Interviewer: The target is an ATPase from Pseudomonas, possibly a single domain of it, with this sequence: MDKYQKSRKDKLFKSHPLDPYAMPLRPGGKARCPQCGAAYHDGEWHWHSPTGPGHVESTVCPACRRIEDRAAAGQVRVSGRFLDSHEDEIRQLMQHTEQQEKQTHVLERLIAIDRQQNELVAMTTGTHLANRIGHELEAAYDGHCSYQYSDSEVYLSVDWHRD

The starting design is a 93-residue minibinder: GEKELTPEEERKEIEKDVKRKLEKFKEEYGELLKYDKEKDGFYLYQDSGSEEFLTEKQLFNFFYKSVLQQVYGPLSEEIAKKYFKEFLEELKQ

Modelled complex:
């Protein structure tokens, strides 16, 4: 048994983790993702590397793990007649939103943007990016957007509709 | 030499990190949250003008996973729940 992971509170609240992709990294720990280059230091993931002494572990970050597993924490579903003639613009908005958000929210990535016959569906590694894409769609194109937060797991489903 | 943290020092390190990240959350969302007494939950008003309604549990999950996603574990979750609940009680005033 790992003596550093057990406390009286742990036993009282033992259940499914809220996010199975979260890493048990201490705030003072240092790591680097070999897949995307993100670096963990000072309690957060960053794009710049840590400075100073100390061992830097090699570990795949939560975002890259979700991408590998295609395990979304957020989804944006786009529907309506506006999509039929504006798909490229909507895809570009989604990609632009990711580029802006991942500068400061390093673990927020697009997993995929898939076109189905009547819908365009984006999968994200986090709930924040899905939320931001929904708001950016409304700001740029109006329409109707709804946000459904899960009660049982870390997940956000966003539905945006415009004819 | 480097010194190993005691369990008490480890807890304080995590508390400091959680408090710092809670302050970032408050700066980004604090004035956008409004408590609704009848529904016992929170409206989140963002730049698009749309309303999002979240229960306390959903709002904690949004905070914990969206902001504290880099620091996870049973102790950090316990500490996050404590301080986040104090913040929510301030909003309910």
């Amino acid at each position: 048994m790992d003596k550093y992971q057990k406390s009286r509170k742990d036993k009282l609240f033992k259940s499914h983790p809220l996010d199975p992709y979260a890493m048990p990294l201490r705030p003072g720990g240092k790591a680097r993702c070999p897949q995307c280059g993100a670096a963990y230091h000072d309690g957060e993931w960053h794009w710049h590397s840590p400075t100073g002494p100390g061992h830097v572990e090699s570990t795949v970050c939560p975002a890259c793990r979700r991408i590998e597993d295609r395990a979304a924490a957020g989804q944006v579903r786009v529907s309506g007649r506006f999509l039929d003639s504006h798909e490229d613009e909507i895809r570009q908005l989604m990609q632009h939103t990711e580029q802006q958000e991942k500068q400061t929210h390093v673990l927020e990535r697009l997993i995929a943007i898939d076109r189905q016959q009547n819908e365009l569906v984006a999968m994200t590694t986090g709930t924040h990016l899905a939320n931001r894409i929904g708001h950016e769609l409304e700001a740029a194109y109006d329409g109707h957007c709804s946000y459904q937060y899960s009660d049982s797991e870390v997940y956000l489903s966003v539905d945006w509709h415009r004819d | 030499g480097e010194k190993e943290l005691t369990p008490e020092e480890e807890r304080k390190e995590i508390e400091k990190d959680v408090k710092r990240k809670l302050e970032k959350f408050k700066e980004e969302y604090g004035e956008l949250l409004k408590y609704d007494k009848e529904k016992d939950g929170f409206y989140l008003y963002q730049d698009s003008g749309s309303e999002e309604f979240l229960t306390e549990k959903q709002l904690f999950n949004f905070f914990y996973k969206s902001v504290l996603q880099q620091v996870y574990g049973p102790l950090s979750e316990e500490i996050a729940k404590k301080y986040f609940k104090e913040f929510l009680e301030e909003l309910k005033q």

How does it sit on the target?

Designer: All the structures and outcomes here are computed predictions, not measurements. The binder's first helix runs past the target's P27, G43, E44 and H128. Its second and third strands, with the loop between them, hydrogen-bond to the target helix carrying N131, H135 and E138. Its second helix stretches from the target's Y149 and D151 to Y40, W45 and L107.

Interviewer: What does D17->I do in the binder's first helix?

Designer: Computed binding goes up, and this design becomes the incumbent. Aspartate rests against the target's P27, while isoleucine reaches both P27 and G43. A nonpolar side chain probably suits this proline and glycine surface better. The whole pose shifts too: the binder's E13 loses its salt bridge to target R26, while binder R20 and K21 engage target E44.

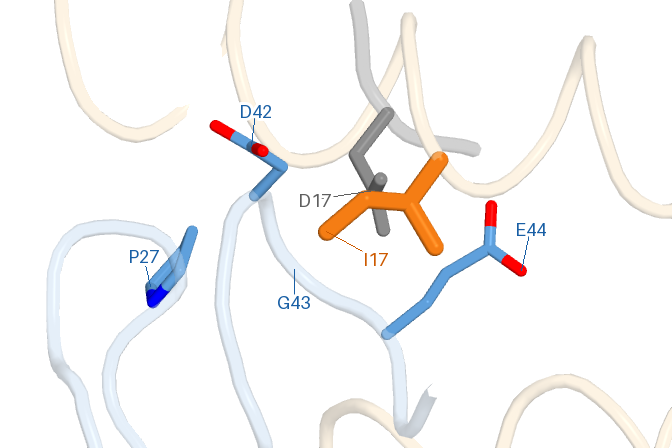
D17->I beside target P27, G43 and E44, with the old side chain gray, the new one orange and target residues blue. Here and below, any dashes link polar atoms that lie close in one sampled model; the text counts only contacts that most of the models share.

Interviewer: And F62->N, in the second helix?

Designer: Predicted binding is sharply reduced. In the incumbent, the phenylalanine lies against the target's T127, H128, N131 and Y149. With asparagine, no reliable pose emerges, which suggests that a small polar amide cannot replace the ring's broad packing surface.

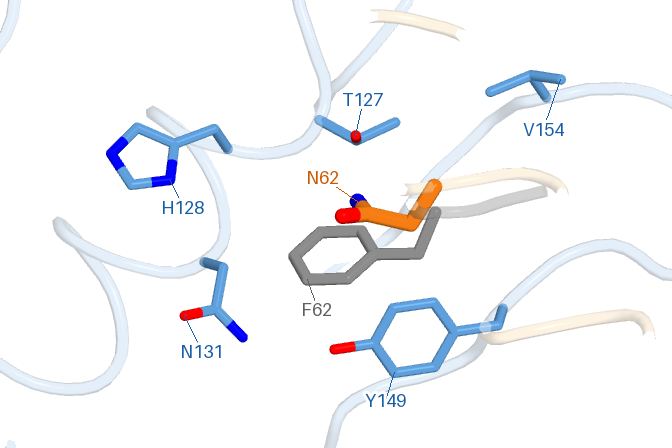
F62->N laid onto the incumbent's pose, with target T127, H128, N131 and Y149.

Interviewer: How does K21->H fare in the first helix?

Designer: It makes a far poorer predicted binder. Lysine forms a salt bridge with the target's E44, and the histidine design cannot be placed with confidence. Being shorter and mostly neutral, histidine is probably unable to maintain that pairing.

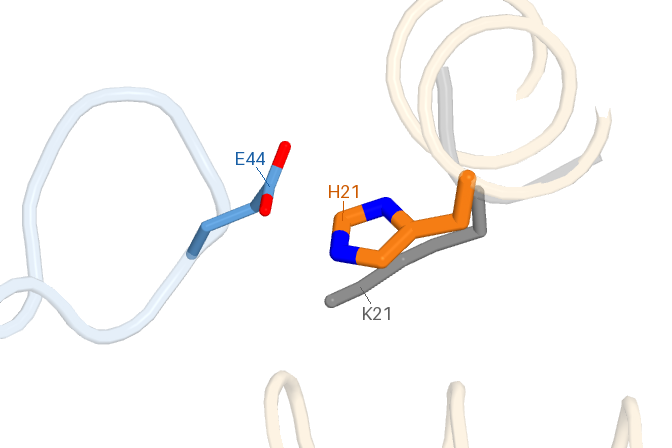
K21->H laid onto the incumbent's pose, beside target E44.

Interviewer: What about Q70->K, in the second helix?

Designer: Computed binding goes down steeply. Glutamine lies against the target's E44 and hydrogen-bonds to the backbone of W45, while its own backbone bonds to target Y40. Lysine leaves the pose uncertain. Despite the acidic neighbour, the site seems to prefer an amide to a positive charge.

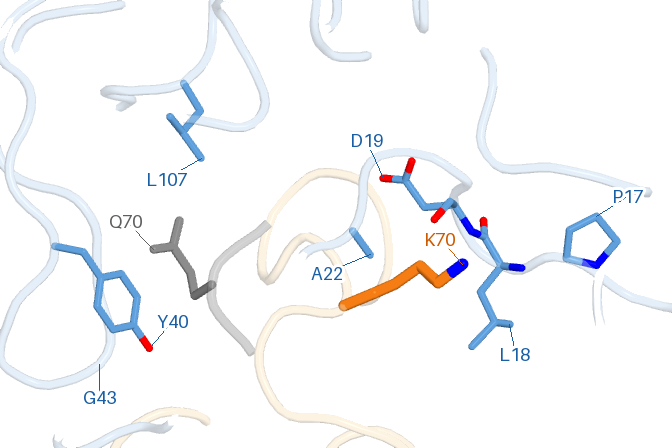
Q70->K overlaid on the incumbent's pose, near target Y40, G43 and L107.

Interviewer: E28->K reverses a charge in the first helix. What follows?

Designer: It is predicted to destabilize the complex severely. Glutamate touches the target's H105 and hydrogen-bonds to it, although it also sits near the like charge of target E101. Lysine might relieve that repulsion, but it yields no dependable pose. Accepting a hydrogen bond from H105, which lysine's side chain cannot do, may matter more.

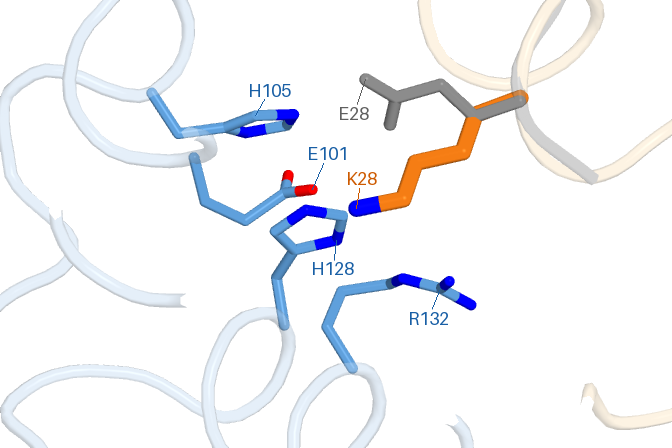
E28->K overlaid on the incumbent's pose, with target E101, H105, H128 and R132.

Interviewer: What happens with N61->Q, in the second helix?

Designer: Predicted binding is reduced. Asparagine touches the target's V154, whereas the longer glutamine lies against target D151 and bonds to its backbone. The binder's Q58 meanwhile loses its own hydrogen bond to D151, so the new contact may come at a neighbour's expense.

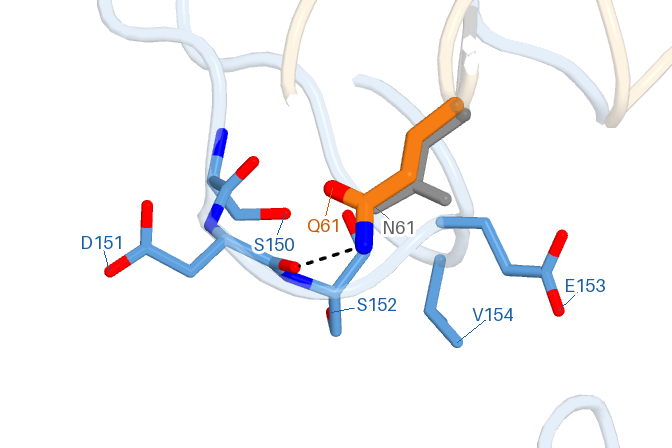
N61->Q beside the target loop from S150 to V154.

Interviewer: And K65->G, in the same helix?

Designer: Predicted binding is improved, so the incumbent now carries both D17->I and K65->G. Lysine forms a salt bridge with the target's D19 and touches V154, but it also sits near the positive target residue R66. Glycine only grazes V154. Removing a long, positive side chain here may be worth more than the salt bridge. Distant contacts also rearrange, with binder Q46 gaining a hydrogen bond to target N131 as binder E52 loses one, so the cause is uncertain.

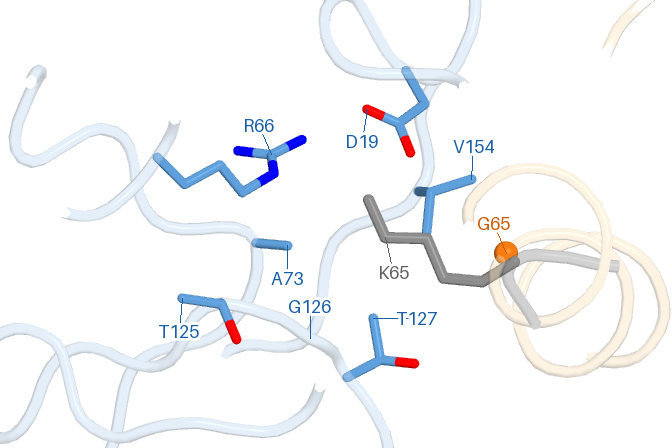
K65->G with target D19, R66, T127 and V154.

Interviewer: What does Q46->F do on the second strand?

Designer: Computed binding goes down. Glutamine hydrogen-bonds to the target's N131 and H135 and rests against the histidine. Phenylalanine keeps the packing but cannot make those bonds, which this polar helix face appears to favor.

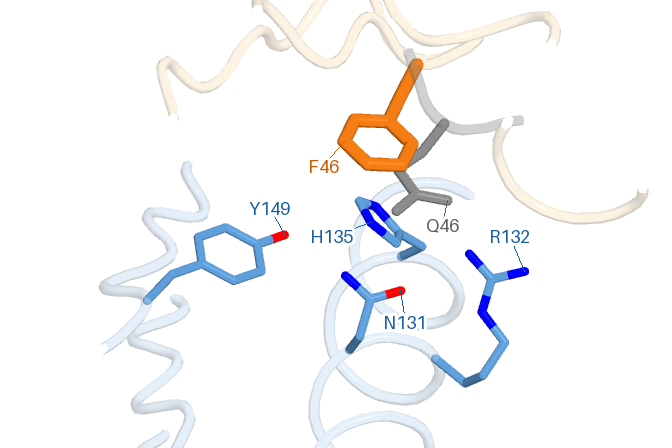
Q46->F with target N131, R132 and H135.

Interviewer: And E52->R, on the third strand?

Designer: That design is a much poorer predicted binder. Glutamate lies against the target's Y147 and Y149, and with arginine there is no trustworthy pose. Either the extra length or the reversed charge could be responsible.

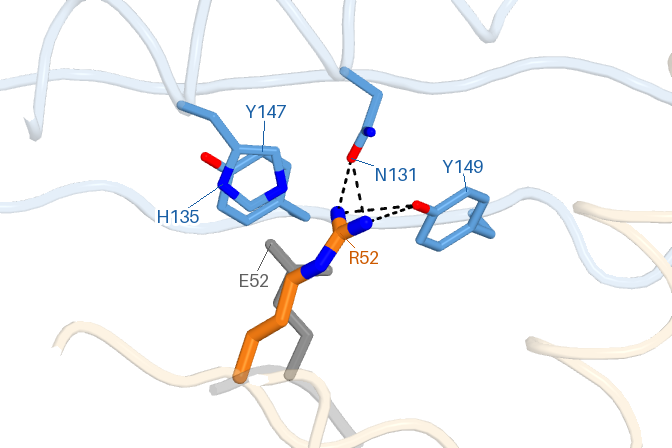
E52->R with target N131, H135, Y147 and Y149.

Interviewer: How about L68->V, in the second helix?

Designer: Predicted binding is essentially unchanged, and the incumbent stays. Leucine touches the target's D19 and shares a backbone hydrogen bond with M23. Valine touches target H16 and D19, while binder K24 and Q69 lose hydrogen bonds elsewhere. The differences seem to roughly cancel.

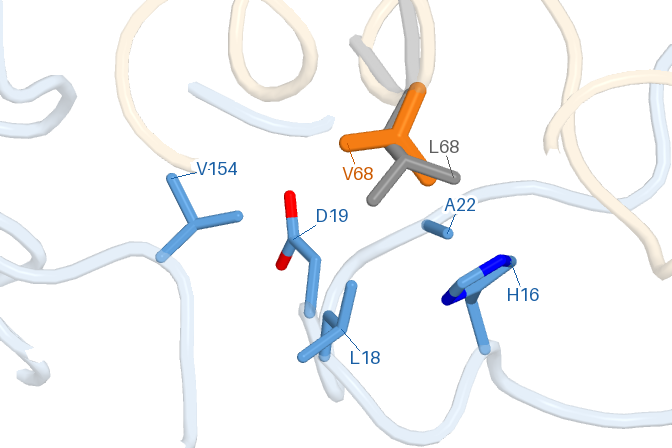
L68->V with target H16, L18, D19 and A22.

Interviewer: What comes of E10->V, in the first helix?

Designer: Computed binding goes down a long way. Glutamate has no steady contact with the target, yet the valine design has no reliable pose. The contacts don't explain this. Valine's low helix propensity might disturb the binder's own fold, but that is conjecture.

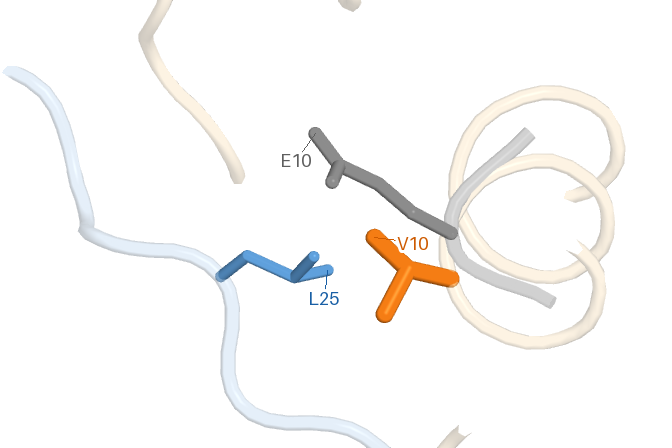
E10->V laid onto the incumbent's pose, with target L25.

Interviewer: Back in the second helix, what does G65->D do?

Designer: Computed binding holds about level, so glycine is kept. Where glycine barely reaches the target's V154, aspartate packs against T127 and V154 and hydrogen-bonds to T127. It also approaches the negative target residue E108, which may offset those gains. The earlier improvement therefore seems to come from losing lysine more than from anything unique to glycine.

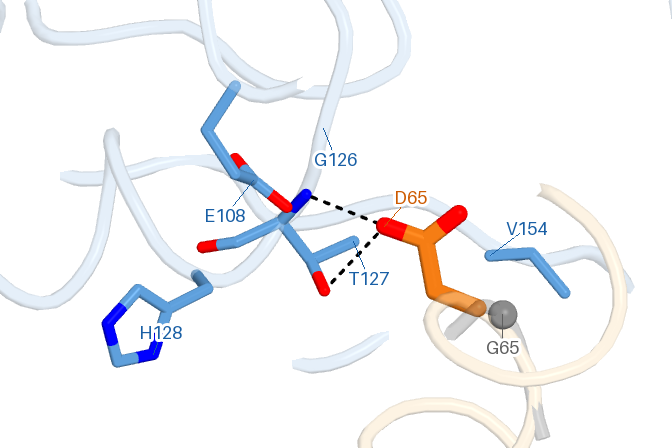
G65->D with target E108, T127 and V154.

Interviewer: And F62->I, a turn away?

Designer: It is predicted to destabilize the complex greatly. Phenylalanine spans the target's T127, N131 and Y149, but isoleucine reaches only Y149, and binder Q46 loses its bond to target N131. Together with the asparagine result, this suggests that the site needs the ring's size and shape, beyond simple hydrophobicity.

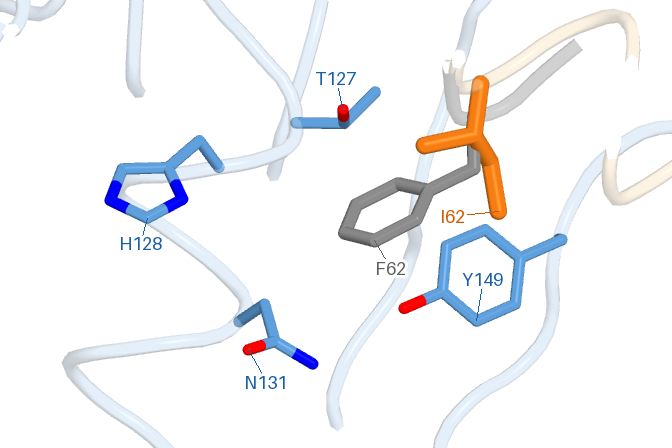
F62->I with target T127, H128, N131 and Y149.

Interviewer: How does Q70->R compare with the incumbent?

Designer: Predicted binding is greatly reduced. Arginine keeps the backbone bond to the target's Y40 and adds a salt bridge with E44, but loses glutamine's hydrogen bond to the W45 backbone. Binder K24 also comes away from target T104 and H105. As with lysine, charge appears to be a poor substitute for the amide's fit.

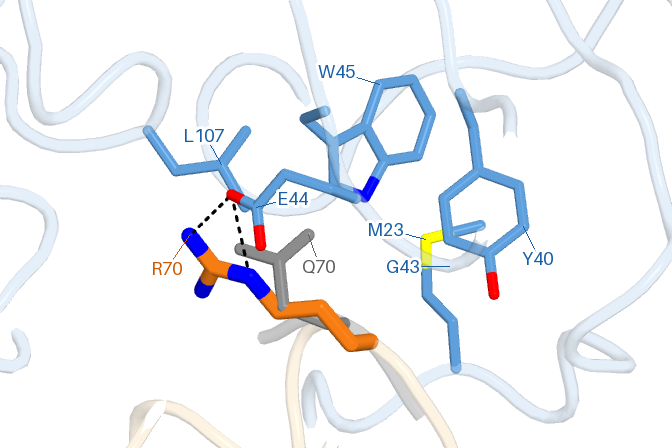
Q70->R with target Y40, G43, E44 and W45.

Interviewer: What about N61->Y?

Designer: Predicted binding is about the same, and the change is not kept. In this incumbent, asparagine hydrogen-bonds to the target backbone at S150 and D151. Tyrosine instead lies along target D151, S152 and E153, apparently trading bonds for packing at little cost. Size alone, then, cannot explain glutamine's result here.

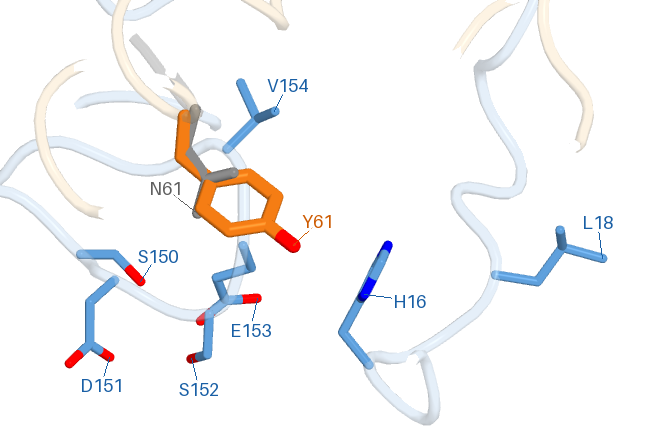
N61->Y beside target S150, D151, S152 and E153.

Interviewer: And Q69->Y, further along that helix?

Designer: Computed binding hardly moves, so glutamine stays. It touches the target's L107 and hydrogen-bonds to E108. Tyrosine keeps L107, reaches target P62, and forms hydrogen bonds with W45, R66 and T125. Contacts also reshuffle along the target helix, where binder S48 loses E138. A richer set of local contacts need not bring a net gain.

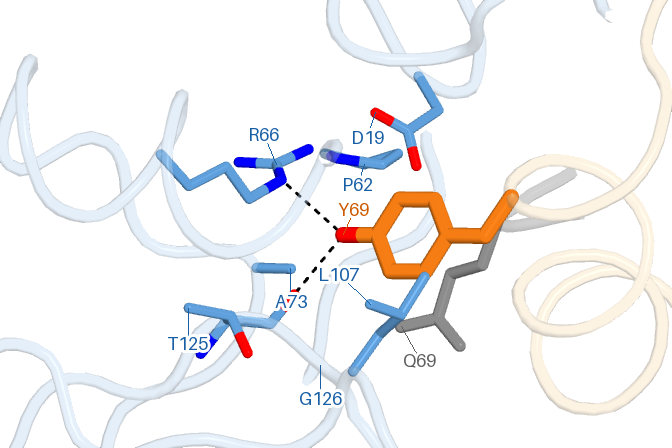
Q69->Y with target P62, R66, L107 and T125.

Interviewer: On the third strand, what does E52->L do?

Designer: Computed binding goes down sharply. Leucine might seem a natural partner for the target's Y147 and Y149, which glutamate lies against, but the design cannot be placed reliably. That hints at a role for the carboxylate beyond packing.

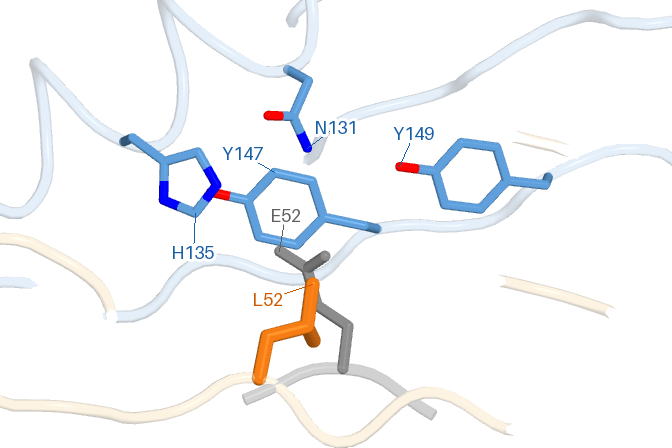
E52->L with target N131, H135, Y147 and Y149.

Interviewer: And E52->M?

Designer: This too is a far poorer predicted binder. Methionine is flexible and unbranched, yet no convincing pose replaces glutamate's fit against the target tyrosines. Arginine, leucine and methionine all remove the carboxylate, so its charge or polarity probably matters, although the incumbent's contacts do not show how.

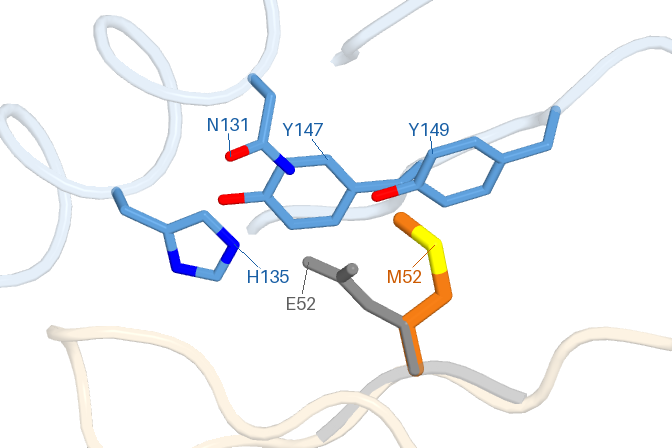
E52->M overlaid on the incumbent's pose, with target N131, H135, Y147 and Y149.

Interviewer: Which design ranks highest overall?

Designer: The one carrying D17->I and K65->G, a far better predicted binder than the start, with a confidently modelled interface. Its sequence is: GEKELTPEEERKEIEKIVKRKLEKFKEEYGELLKYDKEKDGFYLYQDSGSEEFLTEKQLFNFFYGSVLQQVYGPLSEEIAKKYFKEFLEELKQ

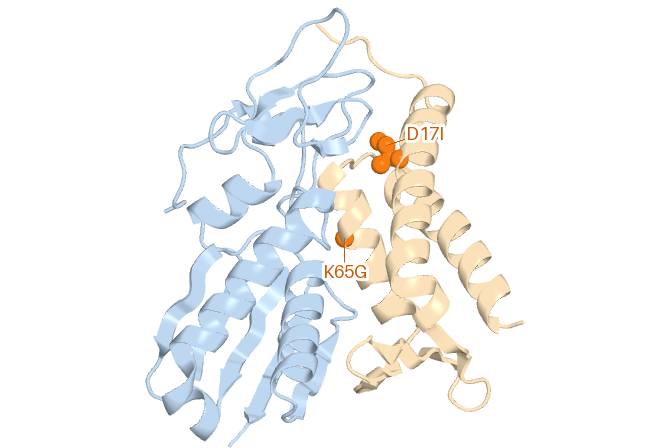
The whole complex, with the target pale blue, the binder pale orange, and the changes D17->I and K65->G as orange spheres.

Interviewer: So what does this target want from a binder?

Designer: The predictions favor an aromatic ring at binder position 62, spanning the target's T127, N131 and Y149, supported by well-matched polar groups. These are glutamine at 70 for the target's W45 backbone, glutamine at 46 for target N131 and H135, and glutamate at 52 beside target Y147 and Y149. Along the binder's first helix, they favor nonpolar isoleucine at 17 near target G43, glutamate at 28 for target H105, and keeping E10 and K21, although neither makes a steady contact in the final complex.

Binder position 65 does better with glycine or aspartate than with lysine. There is some freedom, with no predicted gain, for tyrosine at 61 or 69 and valine at 68. The predictions argue against positive side chains at 28, 52, 65 and 70, smaller nonaromatic residues at 62, glutamine at 61, and hydrophobic replacements for the polar groups at 46 and 52.